# Mutating a minibinder against an archaeal restriction endonuclease

The target is a restriction endonuclease from an Archaeoglobi archaeon.

Target sequence: MWQKFERFIEEIFSHHGYETIVHHVFFYRARRYEVDVLAVRDERVFAVDCKFYQNHWYRRSKIRGEAKRHSRRCEALSEKLGKRVIPLLVTLIEEDILMEEGCIIISHEKLNDFLLNAEIYLEELGVIF

Starting binder sequence: MSRGRMLTAAEVIRIYEELSRAARRGERGRRAAIRFLERIKRRARMSRTVRTMVDIMIALLED

Modelled complex:
């Protein structure tokens, strides 16, 4: 089920002119990392983590933890690549958290609008200048 | 690749899938995969998107 969610997210990116690379593992300084999706358009690179949490009970703390881990993952990949990799966490259900430790958090329902206006949102969030 | 034709994203993804399989077999395959991608980067015509993809693929294959 979550793999179908991930493919749906890939299709949204493709609709906005991004090419996607699916990769499961990379290494940096002897540490193993896993990245779900890399979305690329020109020099813009999103590393996308897809979270399929339906339970409201403690969802907020899980999302914050996942965002922190994804931000660290993207820092490692950015250093290895020598280019900025923007961490994006896409959720099933909308959260009231827009950013956690540099990772952008957005629901799948708002992803299309985010990508249509990506320059504006990224500038507002301080990710690009 | 054809002279004057641009390497497409679909083509480079297919190439990367083959190179990844070779890379999983061991260090010799991994180094060969990186060298192949570096050659593509030097010789093929490609969009900025595809060039960024190749850079990423090389980074993903490096230890």
């Amino acid at each position: 089920m979550w793999q179908k969610f991930e493919r749906f997210i890939e299709e949204i990116f493709s609709h906005h002119g991004y090419e996607t690379i699916v990769h499961h593992v990379f290494f940096y300084r002897a540490r193993r990392y896993e990245v779900d999706v890399l979305a690329v358009r020109d020099e813009r690179v999103f590393a996308v983590d897809c979270k399929f949490y339906q339970n409201h009970w403690y969802r907020r703390s899980k999302i914050r933890g996942e965002a922190k881990r994804h931000s660290r993952r993207c820092e490692a990949l950015s250093e290895k690549l020598g280019k900025r990799v923007i961490p994006l966490l896409v959720t099933l259900i909308e959260e009231d958290i827009l950013m956690e430790e540099g990772c952008i958090i957005i629901s799948h329902e708002k992803l299309n609008d985010f990508l249509l206006n990506a320059e504006i949102y990224l500038e507002e969030l301080g990710v690009i200048f | 690749m054809s002279r004057g034709r641009m390497l497409t994203a679909a083509e480079v993804i297919r190439i990367y899938e083959e190179l990844s399989r070779a890379a999983r077999r061991g260090e010799r395959g991994r180094r060969a995969a990186i060298r192949f991608l570096e050659r593509i980067k030097r010789r093929a015509r490609m969009s900025r998107t595809v060039r960024t993809m190749v850079d990423i693929m090389i980074a993903l294959l490096e230890d």

None of these binders has been made or assayed, so every structure and every effect on binding is a prediction.

## Helix 3 and its neighbors

The first mutant changes binder Arg48 to Lys, Ile56 to His and Met57 to Arg, all in helix 3, and is predicted to be strongly deleterious. In the parent sequence, the best design so far, Arg48 forms salt bridges with target Asp42 and Glu43, Ile56 rests against target Ile21, Val45 and Leu81, and Met57 also meets Ile21. The mutant has no reliable bound model. Polar groups may suit this hydrophobic patch poorly, but no single mutation can be blamed.

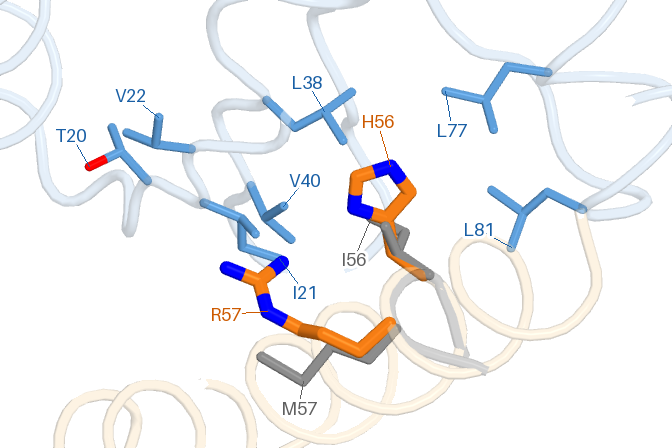
Ile56 to His and Met57 to Arg overlaid on the parent's pose, with old side chains gray, new ones orange and target residues, including Ile21, Leu38 and Leu81, blue. Here and below, any dashes link polar atoms that lie close in one sampled model; the discussion ignores those that don't recur across predictions.

Changing Gly4 to Asp, Glu11 to Asp and Leu60 to Glu gives a poorer predicted binder. Neither loop position 4 nor helix 1 position 11 keeps a steady target contact. Leu60, in helix 3, lies against target Phe26 and Leu38, whereas Glu60 gives up Leu38 and hydrogen-bonds to target His24. That bond may not repay the cost of placing a charge beside nonpolar residues.

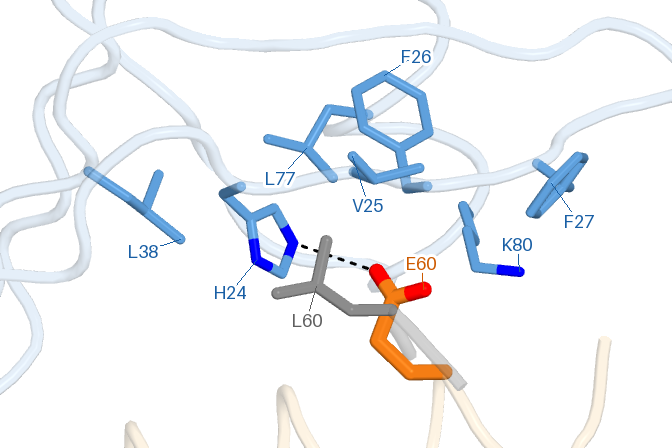
Leu60 to Glu near target His24, Phe26 and Leu38.

Together, Tyr16 to Ile, Met57 to Leu and Asp63 to Gly are predicted to be neutral. Ile16, in helix 1, settles against target Ile21, which tyrosine only grazes, and Leu57 preserves methionine's contact with the same residue. The terminal position 63 stays peripheral. The starting design remains the parent sequence.

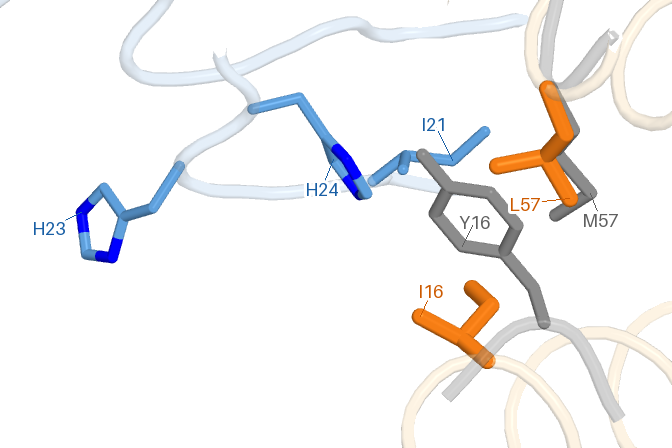
Tyr16 to Ile and Met57 to Leu beside target Ile21, His23 and His24.

Mutating Asp55 to Trp, Leu60 to Met and Glu62 to Val is expected to hurt. Trp55, in helix 3, leans on target Lys83 and hydrogen-bonds to the backbone of target Leu81, but forfeits aspartate's salt bridge with Lys83. Met60 trades target Leu38 for His24, and loop position 62 loses its backbone hydrogen bond to target Lys80. The new contacts apparently fail to cover these losses.

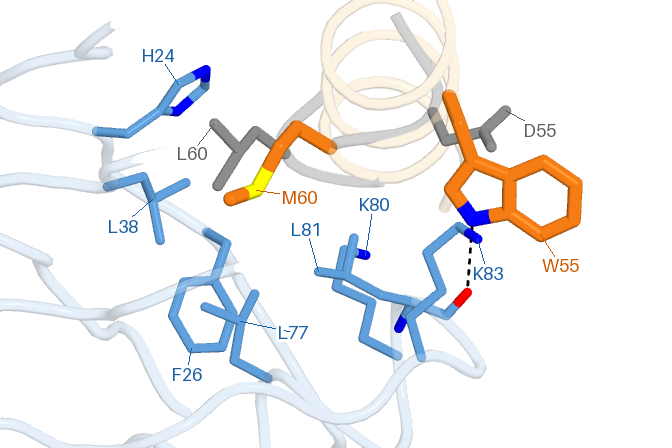
Leu60 to Met and Asp55 to Trp with target His24, Phe26, Leu81 and Lys83.

## The outer surface and the C-terminal end

The combination of Ser20 to Ala, Arg31 to Ala and Asp63 to Asn is predicted to be beneficial. Positions 20 and 31, in helices 1 and 2, have no lasting contact with the target, and residue 63 only brushes target Phe27 and Lys80 before and after. The contacts do not explain the gain, though alanine's preference for helices could steady the fold. All three mutations enter the parent sequence.

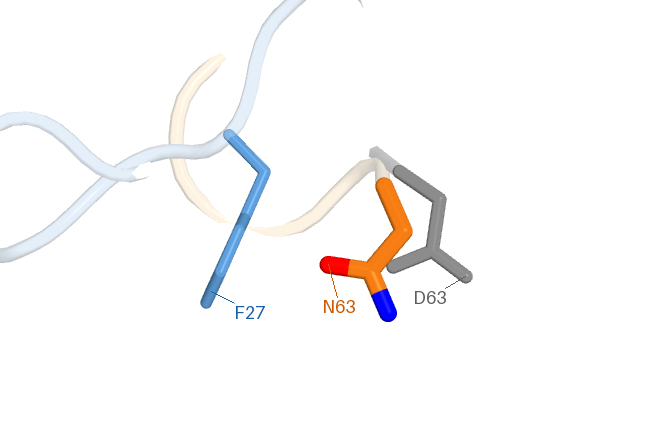
Asp63 to Asn next to target Phe27.

A mutant with Asp55 to Ser, Leu60 to Glu and Glu62 to Ala ranks lower than this new parent. Glu60 gains a hydrogen bond to target His24 and a salt bridge with target Lys80, but leaves target Phe26 and Leu38. Ser55 hardly reaches target Lys83, and Ala62 loses the backbone bond to Lys80. Binder Tyr16 also loses the hydrogen bond it makes to His24 in the parent's model. A new salt bridge has to be weighed against everything given up alongside it.

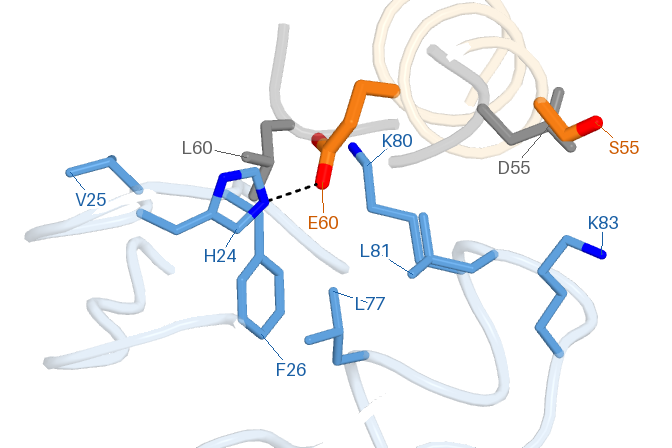
Leu60 to Glu and Asp55 to Ser among target His24, Phe26, Lys80 and Lys83.

Changing Ala9 to Gln, Asp55 to Asn and Leu60 to Met is predicted to be severely damaging. In the parent, Ala9 of helix 1 sits against target Glu19, Asp55 pairs with target Lys83, and Leu60 touches target His24, Phe26 and Leu38. The mutant cannot be placed with confidence. Crowding at position 9 and the lost charge at 55 are possible contributors.

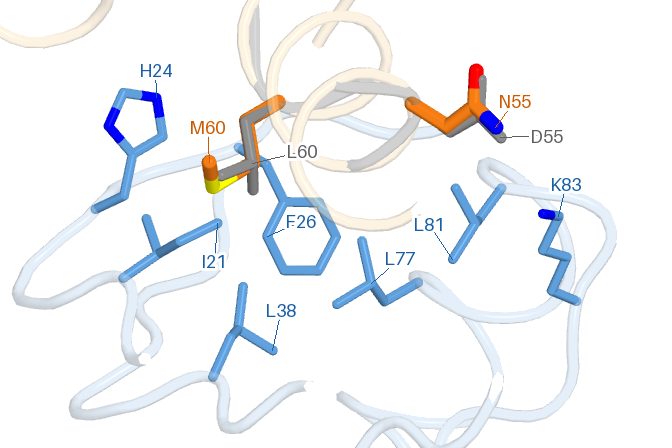
Leu60 to Met and Asp55 to Asn superimposed on the parent's pose, near target Phe26, Leu38 and Lys83.

Combining Met57 to Arg, Leu60 to Glu and Glu62 to Ala yields a much poorer predicted binder. Arg57 still lies along target Ile21, but Glu60 only skims the target where leucine makes firm contact. Ala62 drops the backbone bond to target Lys80, and binder Tyr16 parts from target His24. Every mutant carrying Glu60 ranks below its parent, which suggests that a carboxylate is unwelcome here, although it is never tried alone.

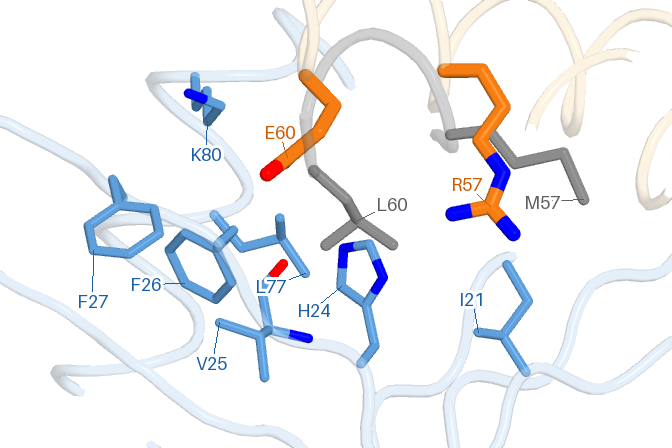
Leu60 to Glu and Met57 to Arg with target Ile21, His24, Val25 and Lys80.

Mutating Ile13 to His, Asp55 to Gln and Leu60 to Ala is predicted to be advantageous. Ile13, in helix 1, scarcely meets target Thr20, whereas His13 hydrogen-bonds to that strand residue's backbone and rests on target Ile21. Gln55 holds target Lys83 through a hydrogen bond in place of the salt bridge. Ala60 surrenders most of leucine's packing, and binder Tyr16 and Met53 lose target His24 and Ile21, respectively. Meanwhile, binder Thr49 gains target Arg41 and binder Ile56 gains target Leu38, so the smaller residue at 60 may let helix 3 settle differently. The mutations share the credit, and all join the parent sequence.

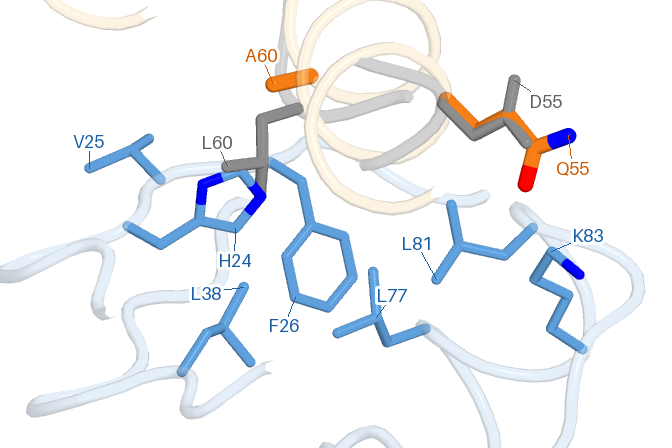
Leu60 to Ala and Asp55 to Gln beside target His24, Phe26, Leu38 and Lys83.

## Along the target strand from Glu19 to Ile21

With Met53 to Leu, Ala59 to Asn and Asn63 to Gln, the design ranks lower. In helix 3, Leu53 keeps target Glu19 but exchanges Val40 for Ile21, while Asn59 adds contacts with target Lys80 and Leu81. Gln63 reaches target Phe27. However, binder His13 loses its bond to target Thr20, and the losses along the target's strands may outweigh the gains near the binder's tail.

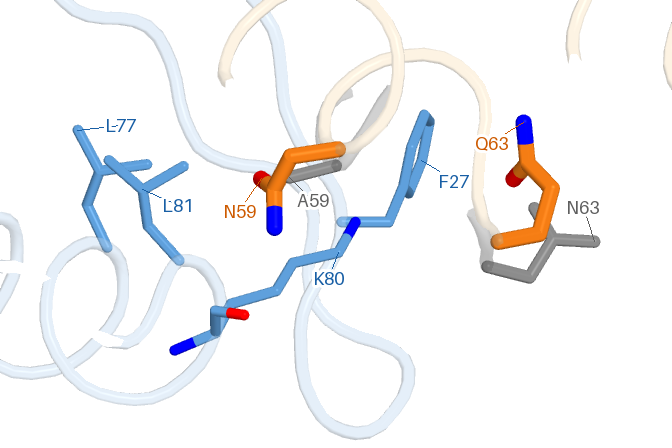
Ala59 to Asn and Asn63 to Gln near target Phe27, Lys80 and Leu81.

His13 to Asn, Arg24 to Ala and Met57 to Arg are predicted to be tolerated, with no clear gain or loss. Asn13 lacks the bond to target Thr20, and position 24 in helix 1 stays out of the interface. Binder Arg57 and Met53 both close in on target Ile21, perhaps compensating. Arg57 is therefore acceptable in at least this setting, despite appearing in two far lower-ranked mutants. The parent sequence is unchanged.

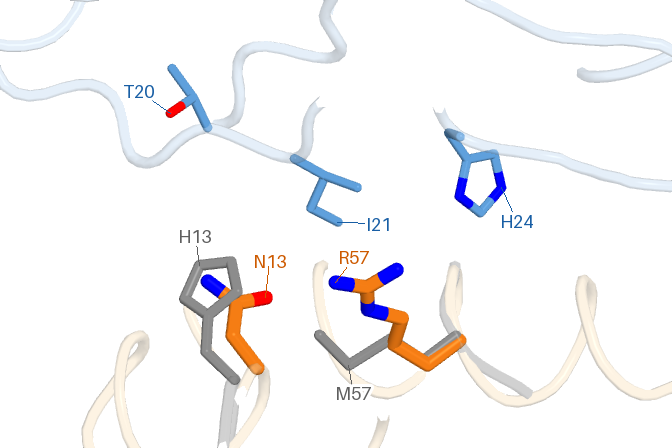
His13 to Asn and Met57 to Arg alongside target Thr20, Ile21 and His24.

## Around target Val40 and the Asp42 loop

Changing Thr49 to Met, Met53 to Val and Asn63 to Ile is expected to hurt greatly. In the parent, Thr49 of helix 3 nestles among target Glu19, Val40 and Arg41 and hydrogen-bonds to the backbone of target Asp42. Methionine has no hydroxyl for such a bond, and valine may be too short to replace Met53 against Glu19 and Val40. No dependable pose emerges to check either idea.

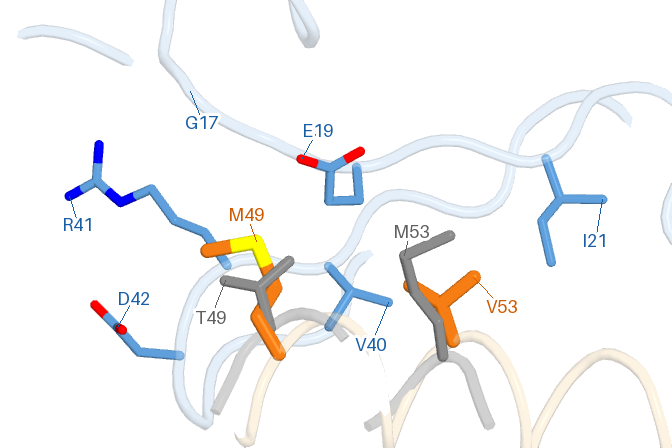
Thr49 to Met and Met53 to Val with target Glu19, Val40, Arg41 and Asp42.

The mutant carrying His13 to Leu, Thr49 to Met and Ala60 to Trp ranks far lower than the parent. Its placement on the target is uncertain. Leu13 and Met49 lack the polar groups that bond to the target backbone at Thr20 and Asp42, and tryptophan may crowd target His24 and Phe26. The recurrence of Met49 makes it a suspect without isolating it.

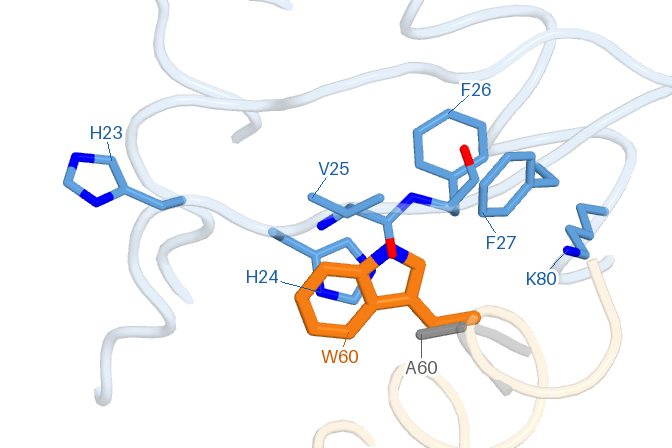
Ala60 to Trp laid over the parent's pose, near target His24, Val25 and Phe26.

Arg48 to Tyr, Ala59 to Phe and Glu62 to Gln are together predicted to be highly deleterious. Tyrosine cannot reproduce arginine's salt bridges with target Asp42 and Glu43. Binder residues 59 and 62 bond to target Lys80 through their backbones in the parent, an arrangement that a bulky ring might disturb. Both explanations are tentative, since the modelled complex is unreliable.

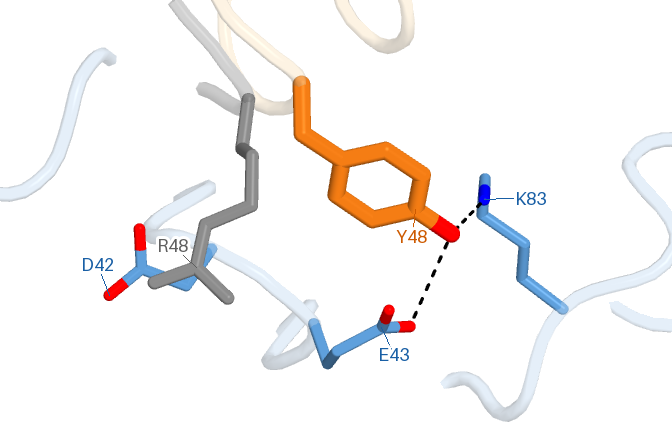
Arg48 to Tyr beside target Asp42, Glu43 and Lys83.

## Target Glu19 and the adjoining hydrophobic patch

Mutating Ala9 to Gln, Met53 to Arg and Gln55 to Asn produces a far poorer predicted binder. Arginine might seem a natural partner for target Glu19, but the methionine it replaces also covers the nonpolar target Val40. Gln9 needs more room than alanine, and Asn55 has less reach toward target Lys83. With no trustworthy pose, the cause stays unresolved.

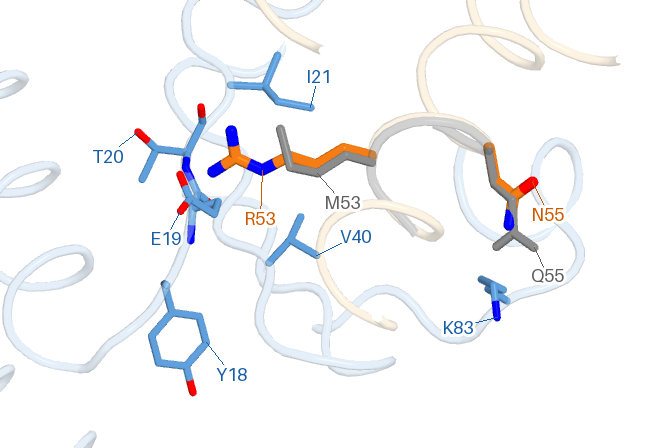
Met53 to Arg and Gln55 to Asn overlaid on the parent's pose, with target Glu19, Val40 and Lys83.

The set of Ala9 to Asp, Arg48 to Lys and Ile56 to Leu is predicted to be very damaging. Asp9 brings a negative charge close to target Glu19. Lys48 still touches target Asp42 but forms no salt bridge with it or with Glu43, despite conserving arginine's charge. Leu56 remains well surrounded by target Ile21, Leu38, Val45, Leu77 and Leu81, so the electrostatic changes seem the likelier cause.

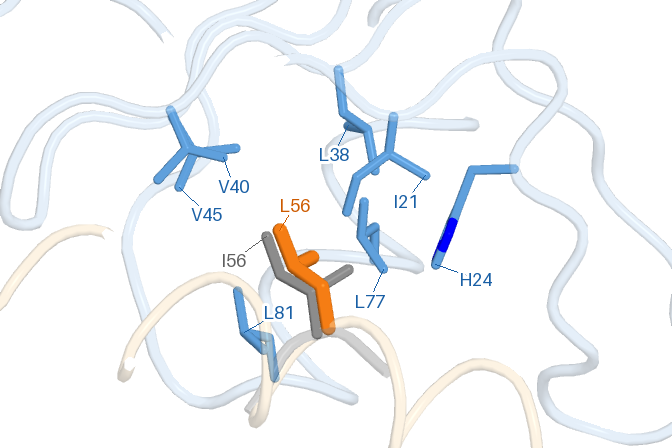
Ile56 to Leu among target Ile21, Leu38, Val45, Leu77 and Leu81.

## The whole interface

The best design carries Ile13 to His, Ser20 to Ala, Arg31 to Ala, Asp55 to Gln, Leu60 to Ala and Asp63 to Asn. It is a better predicted binder than the starting design, and its interface is modelled with confidence.

Final binder sequence: MSRGRMLTAAEVHRIYEELARAARRGERGRAAAIRFLERIKRRARMSRTVRTMVQIMIAALEN

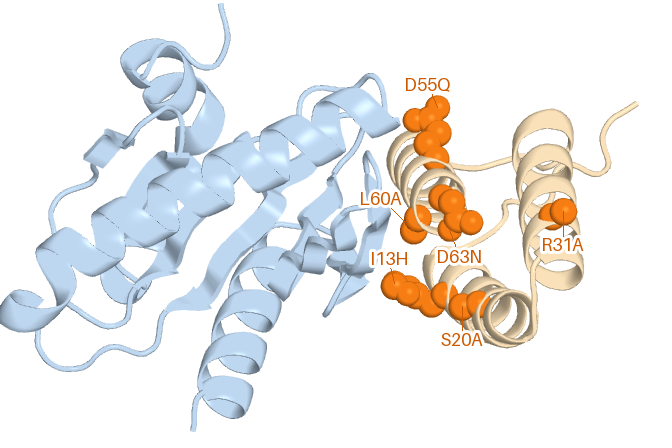
The final complex, with the target pale blue, the binder pale orange and side chains that differ from the start as orange spheres.

The predictions favor an interface carried by helix 3, with a hydrophobic center and polar contacts on either side. At the center, binder Met53 covers target Glu19 and Val40, while binder Ile56 meets target His24, Leu38, Val45 and Leu81. On one side, the target's acidic loop is matched by arginine at 48 and by threonines at 49 and 52, which bond to the Asp42 backbone. On the other, glutamine at 55 reaches target Lys83, and the backbones of binder Ala59 and Glu62 engage target Lys80.

In helix 1, the favored design keeps a small, uncharged residue at 9 and places histidine at 13 against the target strand, though that hydrogen bond appears replaceable. Position 57 can accept several side chains, and alanine suffices at 60.

The predictions disfavor designs with a larger or acidic residue at 9, a replacement for Arg48, Thr49 or Met53, histidine at 56, or glutamate, methionine or tryptophan at 60. Because the mutations come in groups, each of these preferences is an inference, firmest where the same pattern recurs with different accompanying mutations.